# Tuning a nanobody against a YCII-related protein

The target was a YCII-related domain-containing protein from Blautia, and the sequence used may cover just one domain. The binding site spanned several beta strands, a short helical stretch and nearby loops.

Target sequence: MKYVLIFSDGESIEAETCETRKEAHEKMVKSYEKYYPEDQNETWADMSYLGEESALLYLNGDGTCCWSIYAV

Starting nanobody: QVKLQQSGGGLVQPGGSLRLSCAASESTENLLFNGWYRQAPGNQRELVATIRDDGETGYADSVKGRFTISRDNAKNTVYLQMNNLEPGDTAVYYCNLLERDDGGFFPAYWGQGTQVTVSS

Structure prediction before any mutation:
Amino acid sequence: MKYVLIFSDGESIEAETCETRKEAHEKMVKSYEKYYPEDQNETWADMSYLGEESALLYLNGDGTCCWSIYAV
Amino acid sequence: QVKLQQSGGGLVQPGGSLRLSCAASESTENLLFNGWYRQAPGNQRELVATIRDDGETGYADSVKGRFTISRDNAKNTVYLQMNNLEPGDTAVYYCNLLERDDGGFFPAYWGQGTQVTVSS
Repeated sequence: MKYVLIFSDGESIEAETCETRKEAHEKMVKSYEKYYPEDQNETWADMSYLGEESALLYLNGDGTCCWSIYAV
Repeated sequence: QVKLQQSGGGLVQPGGSLRLSCAASESTENLLFNGWYRQAPGNQRELVATIRDDGETGYADSVKGRFTISRDNAKNTVYLQMNNLEPGDTAVYYCNLLERDDGGFFPAYWGQGTQVTVSS
């Protein structure tokens, strides 16, 4: 096991092991898109980001989701 | 464990100003962001201002142009300058701090709350 994708919505934490950095990143992107609000306010969209090893999503001011890829 | 100590609230007339402070007990080396939330009785907590580790700021539409978030890294303190206050700004204000720790997890810390009351 080489990589772990960690996700938090502020209430719970999920961790998933991945064989490669590419696999972890692809799962992070899909998860980010899944949680992305349909009517996201432009301010919170601008504050959100999806990077190579981490992501931060503001949920229209109602809270946040965070992702992190950690090498093991 | 990081603790957040808030100060600076109070009673003010409409049009007045207040500055809220939120001091962290330790360095915030792994900071992702600070936020200011508010909660009026009977309402859900709402995010009104945020500042990321890279210094970028964001504001709810209801406070844009009136509120300014800032951070003093030397003092481990985040501020909310509130100008031209309105009765609708009356709420308990909470600061928070989100980190990314060495294990890749996201610990969050909350201040104790500060009452702001805007009334004539």

All structures and outcomes here were computed, not measured. Each round tested a variant against the baseline, the best design up to that point. Residues are numbered sequentially along each chain, without an antibody numbering scheme.

## Round 1: Leu32Ile

Leu32, in the nanobody's CDR1 loop, grazed the target's Tyr49 and Cys66. The Leu32Ile variant showed a large loss of predicted affinity and was dropped. No reliable binding pose emerged, so there were no contacts to explain why moving a methyl branch cost so much.

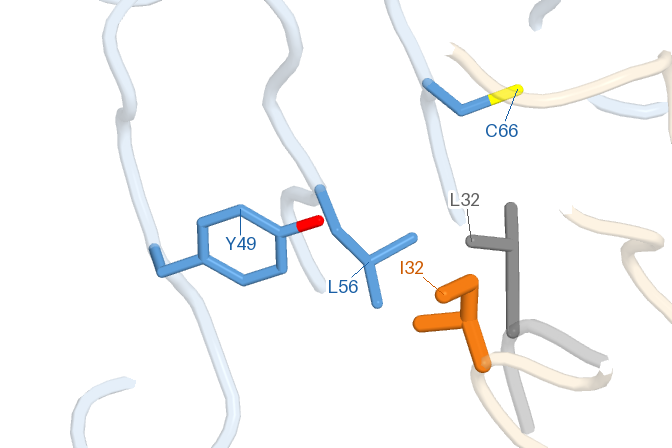
Leu32Ile near target Tyr49, Leu56 and Cys66, with the old side chain gray, the new one orange and target residues blue. Only one of the repeated predictions is pictured each time, with dashes for its possible hydrogen bonds; the discussion ignores those that don't recur across predictions.

## Round 2: Phe33Asp

Phe33 in CDR1 rested against the target's Leu56 and Thr64. The verdict on Phe33Asp was improved predicted binding, and it became the baseline. Asp33 hydrogen-bonded to target Tyr58, while the nanobody's Thr50 lost its own bond to that tyrosine and its contact with target Met47. Either the smaller side chain or the new bond may have helped.

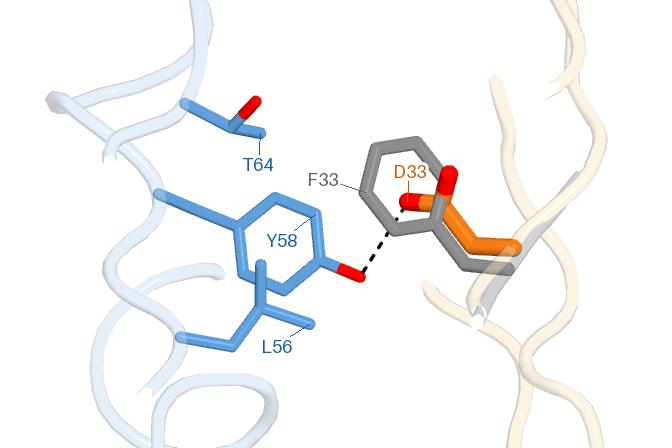
Phe33Asp with target Leu56, Tyr58 and Thr64.

## Round 3: Leu98His

Leu98 in CDR3 lightly touched the target's Leu56, Thr64 and Cys66. The Leu98His substitution sharply reduced predicted affinity, so leucine stayed.

His98 kept only a faint contact with target Thr64. The nanobody's Arg100 gained a hydrogen bond to target Ser68, but its Gly104 lost a backbone bond to that serine, and its Arg52 came off target Tyr49. A polar ring probably suited this largely nonpolar patch poorly.

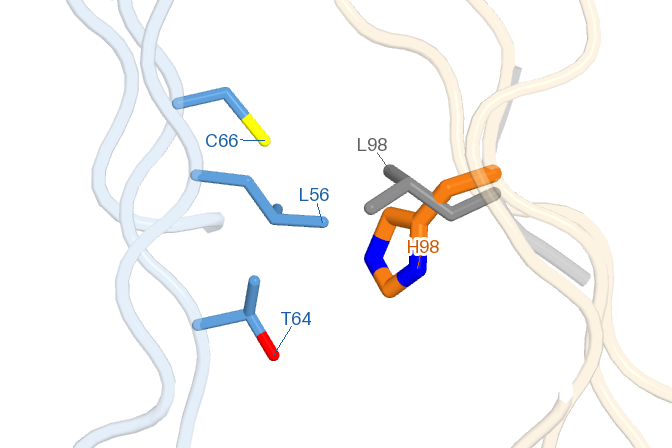
Leu98His beside target Leu56, Thr64 and Cys66.

## Round 4: Leu32Ile/Glu99Val

The nanobody's Leu32 now brushed only target Tyr49, and Glu99 in CDR3 had no stable partner on the target. With Leu32Ile/Glu99Val, the modelled interaction was reinforced, and both mutations joined the baseline.

Ile32 settled against target Leu56, while Val99 made no lasting contact. The isoleucine that had failed in round 1 was thus acceptable alongside Asp33 and Val99. Context evidently mattered, though the gain could not be assigned to either new mutation alone.

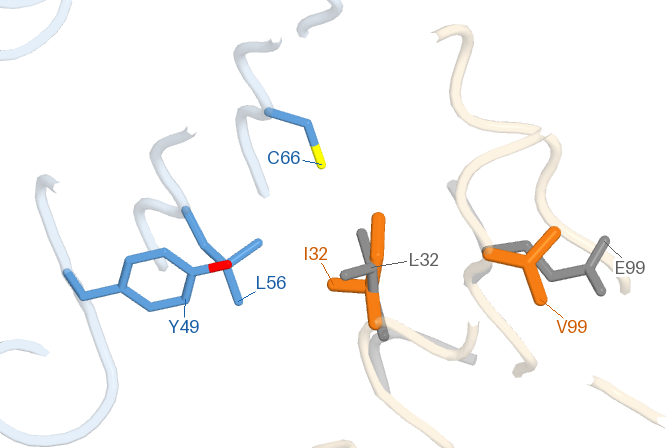
Leu32Ile/Glu99Val with target Tyr49, Leu56 and Cys66.

## Round 5: Gly58Asp

Gly58 in CDR2 lay just within reach of the target's helical Thr43, Trp44 and Met47. The Gly58Asp variant suffered a steep fall in predicted affinity and was discarded. It could not be placed on the target with confidence. One plausible reason was that the helix left little room for a side chain here.

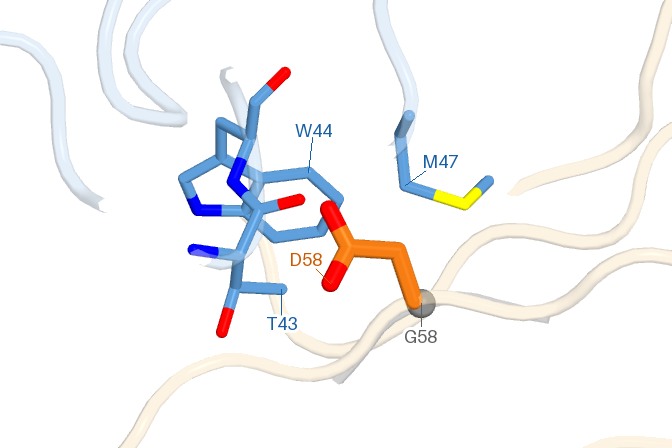
Gly58Asp laid onto the earlier design's pose, near target Thr43, Trp44 and Met47.

## Round 6: Leu98Gly

In this baseline, the nanobody's Leu98 packed against target Cys66. The verdict on Leu98Gly was greatly reduced predicted binding, and the baseline stood. No dependable pose was found. Removing the side chain probably took away hydrophobic support between CDR3 and the target's strands, and glycine may also have loosened the loop.

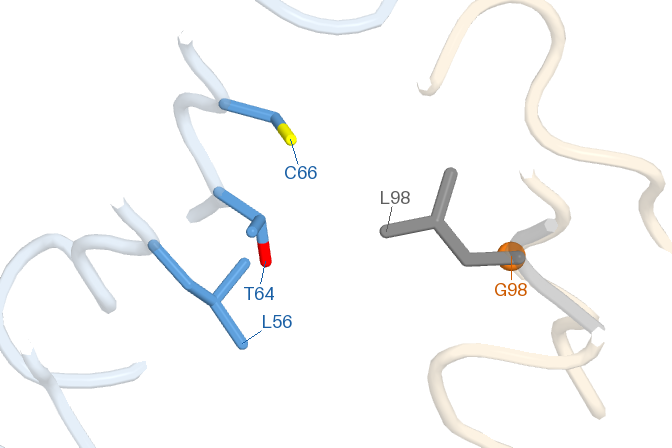
Leu98Gly with target Leu56, Thr64 and Cys66.

## Round 7: Thr50Arg

Thr50 in CDR2 sat against two aromatic target residues, Trp44 and Tyr58. The Thr50Arg substitution cut computed affinity severely and was rejected. Arg50 retained the tyrosine contact but lost the tryptophan. A long, charged side chain was likely a poor fit where compact threonine had touched both rings.

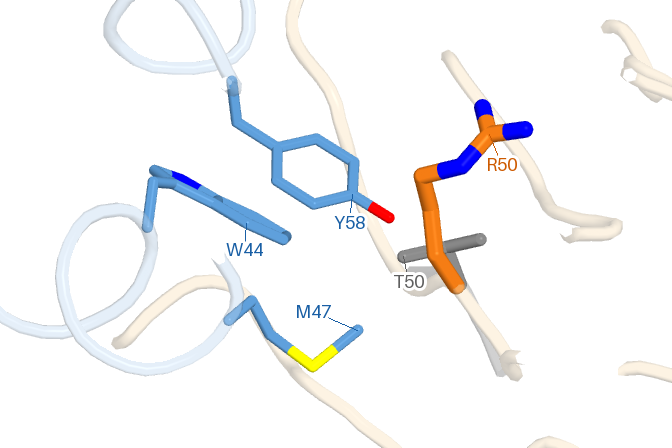
Thr50Arg near target Trp44, Met47 and Tyr58.

## Round 8: Asp33Val/Tyr59Asp

The nanobody's Asp33 hydrogen-bonded to target Tyr58, and Tyr59 in CDR2 skimmed target Thr43 and Trp44. Under Asp33Val/Tyr59Asp, the predicted interaction was essentially undisturbed, and the baseline was kept.

Val33 leaned on target Leu56, and Asp59 remained peripheral. Elsewhere in the nanobody, Thr50 regained its bond to target Tyr58, Tyr37 met target Gly63, and Arg52 reached target Leu56 as Ile32 left it. These trades may have balanced out, suggesting that the Asp33 hydrogen bond was replaceable.

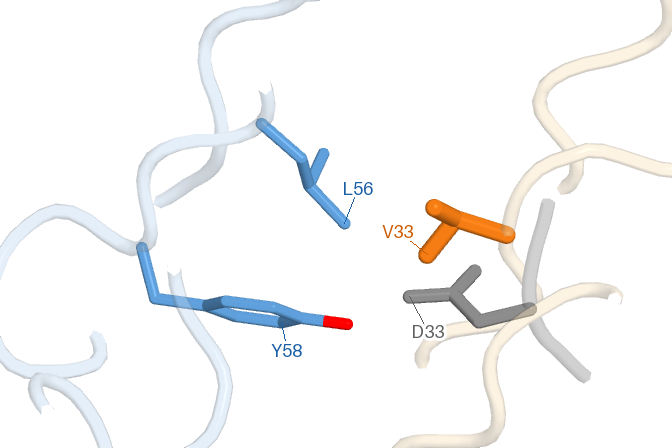
Asp33Val with target Leu56 and Tyr58.

## Round 9: Leu98Phe/Asp102Ala

Within CDR3, Leu98 rested on target Cys66 and Asp102 made glancing contact with target Tyr70. The Leu98Phe/Asp102Ala variant lost predicted affinity and was set aside. Phe98 pressed on both Thr64 and Cys66 of the target, while Ala102 had no consistent contact. The ring may have been too bulky or the aspartate may have been useful, but the paired change could not separate these explanations.

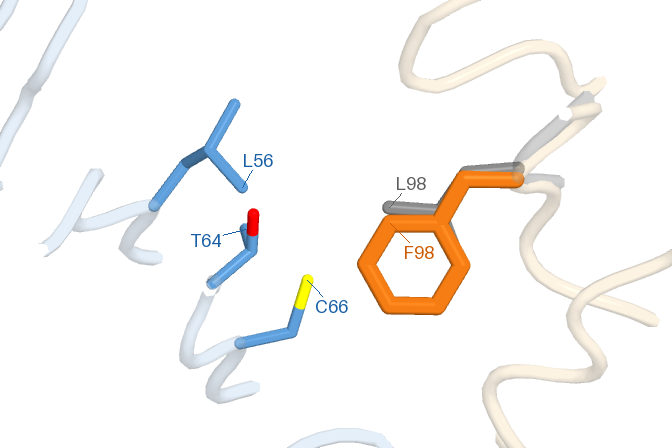
Leu98Phe beside target Leu56, Thr64 and Cys66.

## Round 10: Gly103His

Gly103 in CDR3 grazed the target's Ile6 and Tyr70. The verdict on Gly103His was roughly unchanged predicted binding, so glycine remained. His103 touched the same residues just as lightly. This spot apparently had room for a ring but offered it little to hold.

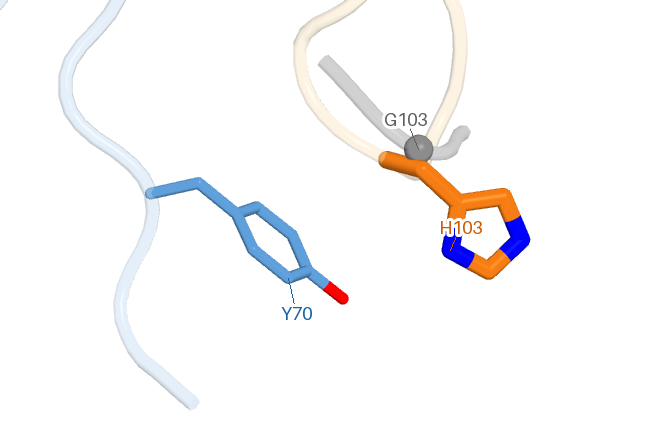
Gly103His near target Tyr70.

## Round 11: Phe106Val

Phe106 in CDR3 lay across the target's strands, contacting Ile6, Ser8, Cys66, Trp67 and Ser68. The Phe106Val substitution reduced predicted affinity and was not kept. Val106 reached only target Cys66, and a new contact between the nanobody's Leu98 and target Thr64 did not compensate. Valine is also hydrophobic, so the patch probably needed the breadth of the aromatic ring.

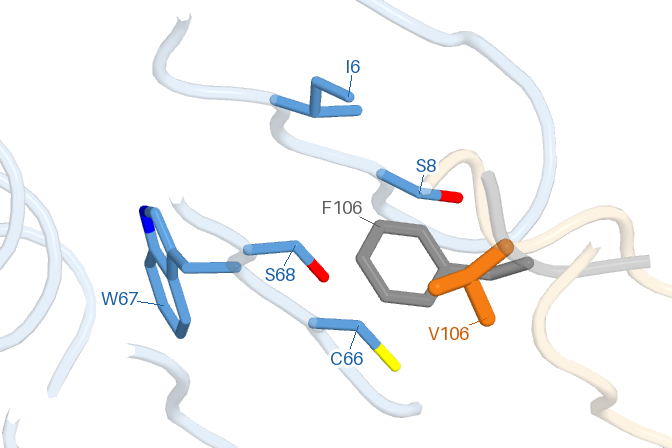
Phe106Val with target Ile6, Ser8, Cys66, Trp67 and Ser68.

## Round 12: Asp33Phe

This mutation restored the nanobody's original phenylalanine in place of Asp33, the hydrogen-bond partner of target Tyr58. Due to Asp33Phe, the modelled interaction was undermined, and aspartate stayed.

Phe33 contacted target Leu56, Tyr58 and Thr64, and the nanobody's Thr50 recovered its packing on target Met47 and its bond to target Tyr58. These added contacts did not explain the loss. Together with rounds 2 and 8, the result hinted that position 33 preferred a small residue.

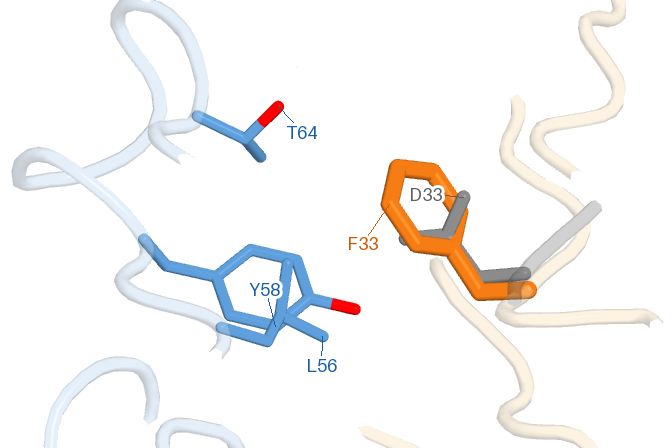
Asp33Phe beside target Leu56, Tyr58 and Thr64.

## Round 13: Glu56Lys

Glu56 in CDR2 lay against Met47 on the target's helix. The Glu56Lys variant gained predicted affinity and became the baseline. Lys56 kept the methionine contact and also packed against target Asp46, forming a salt bridge with its side chain and a hydrogen bond with its backbone. Reversing the charge likely turned repulsion between nearby acids into attraction.

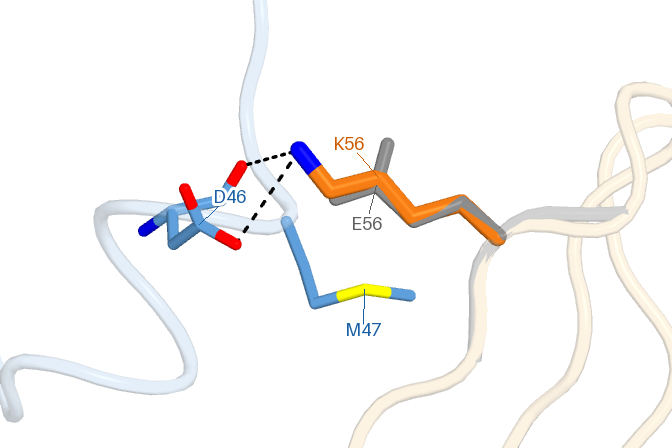
Glu56Lys with target Asp46 and Met47.

## Round 14: Arg100Ile

Arg100 in CDR3 had only marginal contact with the target's Ser68 and Tyr70. The verdict on Arg100Ile was little change in predicted binding, and the baseline held. Ile100 brushed only the serine. Arginine's charge and length seemed to contribute little at this edge of the interface.

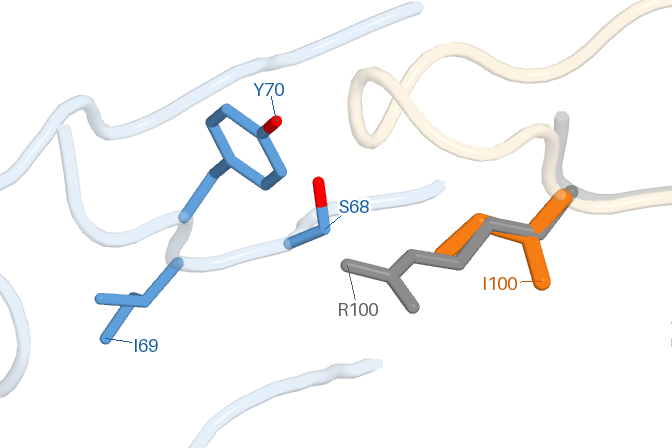
Arg100Ile near target Ser68, Ile69 and Tyr70.

## Round 15: Gly58Gln

The nanobody's Gly58 still skirted target Thr43, Trp44 and Met47. The Gly58Gln substitution greatly lowered predicted affinity and was dropped.

Gln58 packed against those same residues and hydrogen-bonded to the backbone of target Thr43, while the nanobody's Arg52 lost contact with target Tyr49. Since neutral glutamine failed as aspartate had, charge alone was an unlikely cause. Glycine's small size or backbone freedom was the likelier requirement.

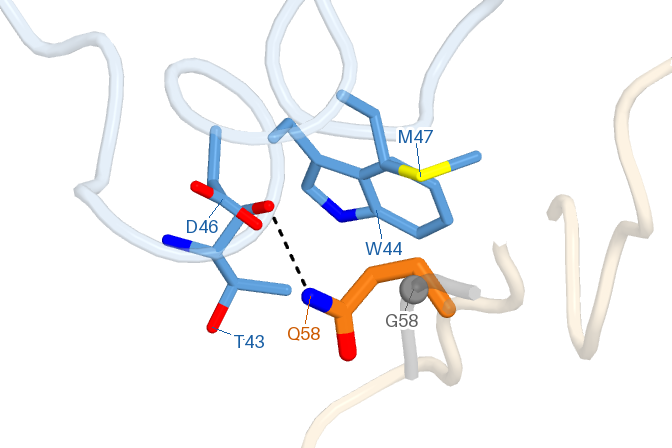
Gly58Gln with target Thr43, Trp44, Asp46 and Met47.

## Round 16: Gly58Tyr/Gly104Ile

Two nanobody glycines changed together: Gly58, beside the target's helix, and Gly104, whose backbone hydrogen-bonded to target Ser68. With Gly58Tyr/Gly104Ile, the predicted interaction was badly undermined, and both glycines were retained. No credible pose emerged. The earlier losses at position 58 made the tyrosine a suspect, but the effect of Gly104Ile alone remained unknown.

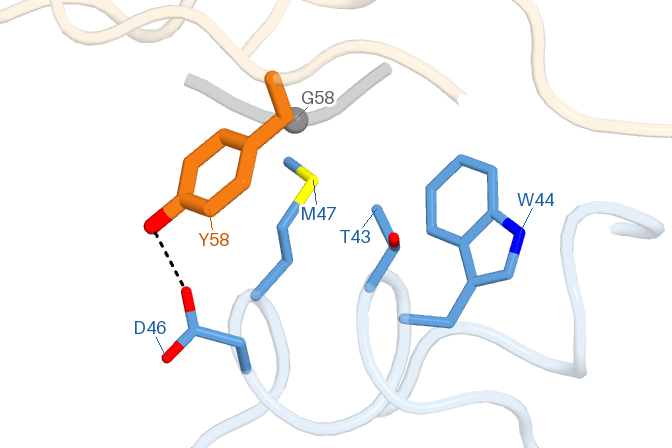
Gly58Tyr near target Thr43, Trp44, Asp46 and Met47.

## Round 17: Tyr59Ile

Tyr59 in CDR2 touched the target's Thr43 and Trp44 only faintly. The Tyr59Ile variant came out about level in predicted affinity and was not adopted. Ile59 made the same light contacts, and the nanobody's Asp61 gained a hydrogen bond to target Thr43 without evident benefit.

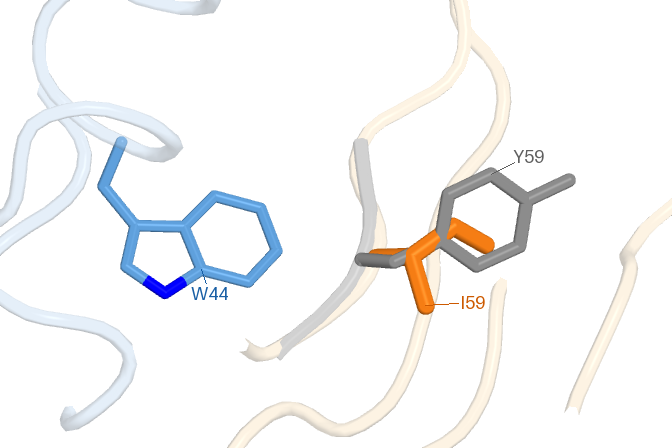
Tyr59Ile beside target Trp44.

## Round 18: Tyr59Leu

The same nanobody tyrosine, on the fringe of target Thr43 and Trp44, was changed to leucine. The verdict on Tyr59Leu was essentially unchanged predicted binding, so tyrosine stayed. Leu59 also just grazed those residues, suggesting that this side chain carried little of the interface.

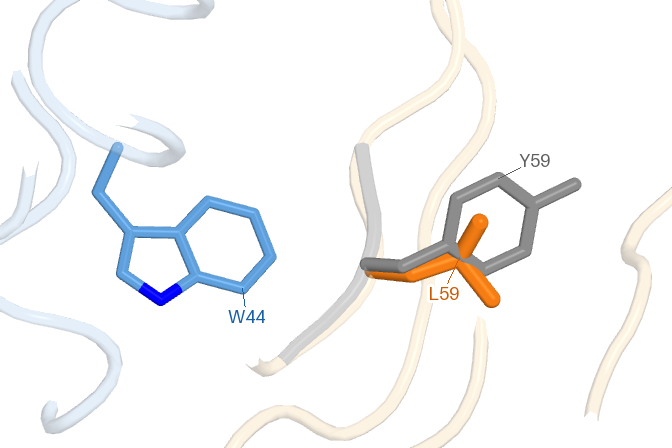
Tyr59Leu beside target Trp44.

## The resulting design

The best design was the round 13 baseline, carrying Leu32Ile/Phe33Asp/Glu56Lys/Glu99Val. Its predicted binding was far better than that of the starting nanobody, and its interface was modelled with confidence.

Final nanobody: QVKLQQSGGGLVQPGGSLRLSCAASESTENLIDNGWYRQAPGNQRELVATIRDDGKTGYADSVKGRFTISRDNAKNTVYLQMNNLEPGDTAVYYCNLLVRDDGGFFPAYWGQGTQVTVSS

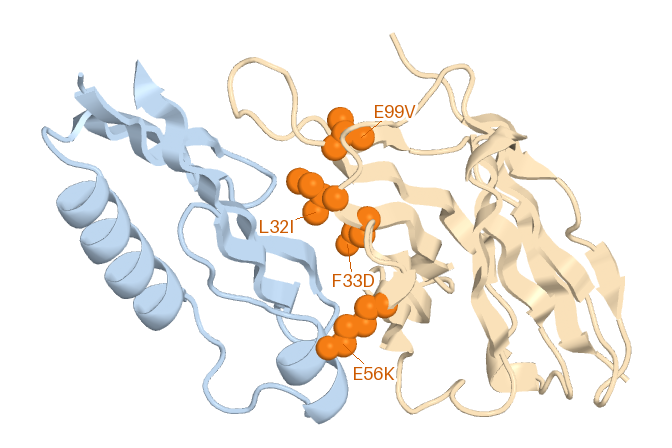
The final complex, with the target pale blue, the nanobody pale orange and side chains that differ from the start as orange spheres.

## What this target wants from a binder

Over the target's strands, the predictions favored hydrophobic side chains of the right shape. The nanobody's broad Phe106 ring covered the patch around target Cys66 and Ser68 better than valine did, and leucine at binder position 98 far outperformed histidine or glycine. In CDR1, they favored a small residue at 33, with aspartate bonding to target Tyr58. Ile32 against target Leu56 was supported only in combination with other mutations.

Along the target's helix, the predictions favored a CDR2 with positive Lys56 facing target Asp46, compact Thr50 against target Trp44 and Tyr58, and glycine at binder position 58.

Other nanobody contacts were modelled but never tested alone. Phe105 covered target Ile6 and Ile13, Gly104 bonded to target Ser68, and Arg52 held target Met47 and Tyr49. From the framework, Leu47 met target Trp44, Tyr58 and Gly61, while Asp61 and Lys64 hydrogen-bonded to target Asn41 and Thr43, respectively.

Binder positions 59, 100 and 103 tolerated the changes tried but gained nothing. The predictions argued against adding a side chain at 58, placing a long charged one at 50, returning to a large ring at 33, or shrinking 98 or 106. They also cautioned against chasing extra contacts, since Phe33 and Gln58 each touched more of the target yet lowered predicted affinity.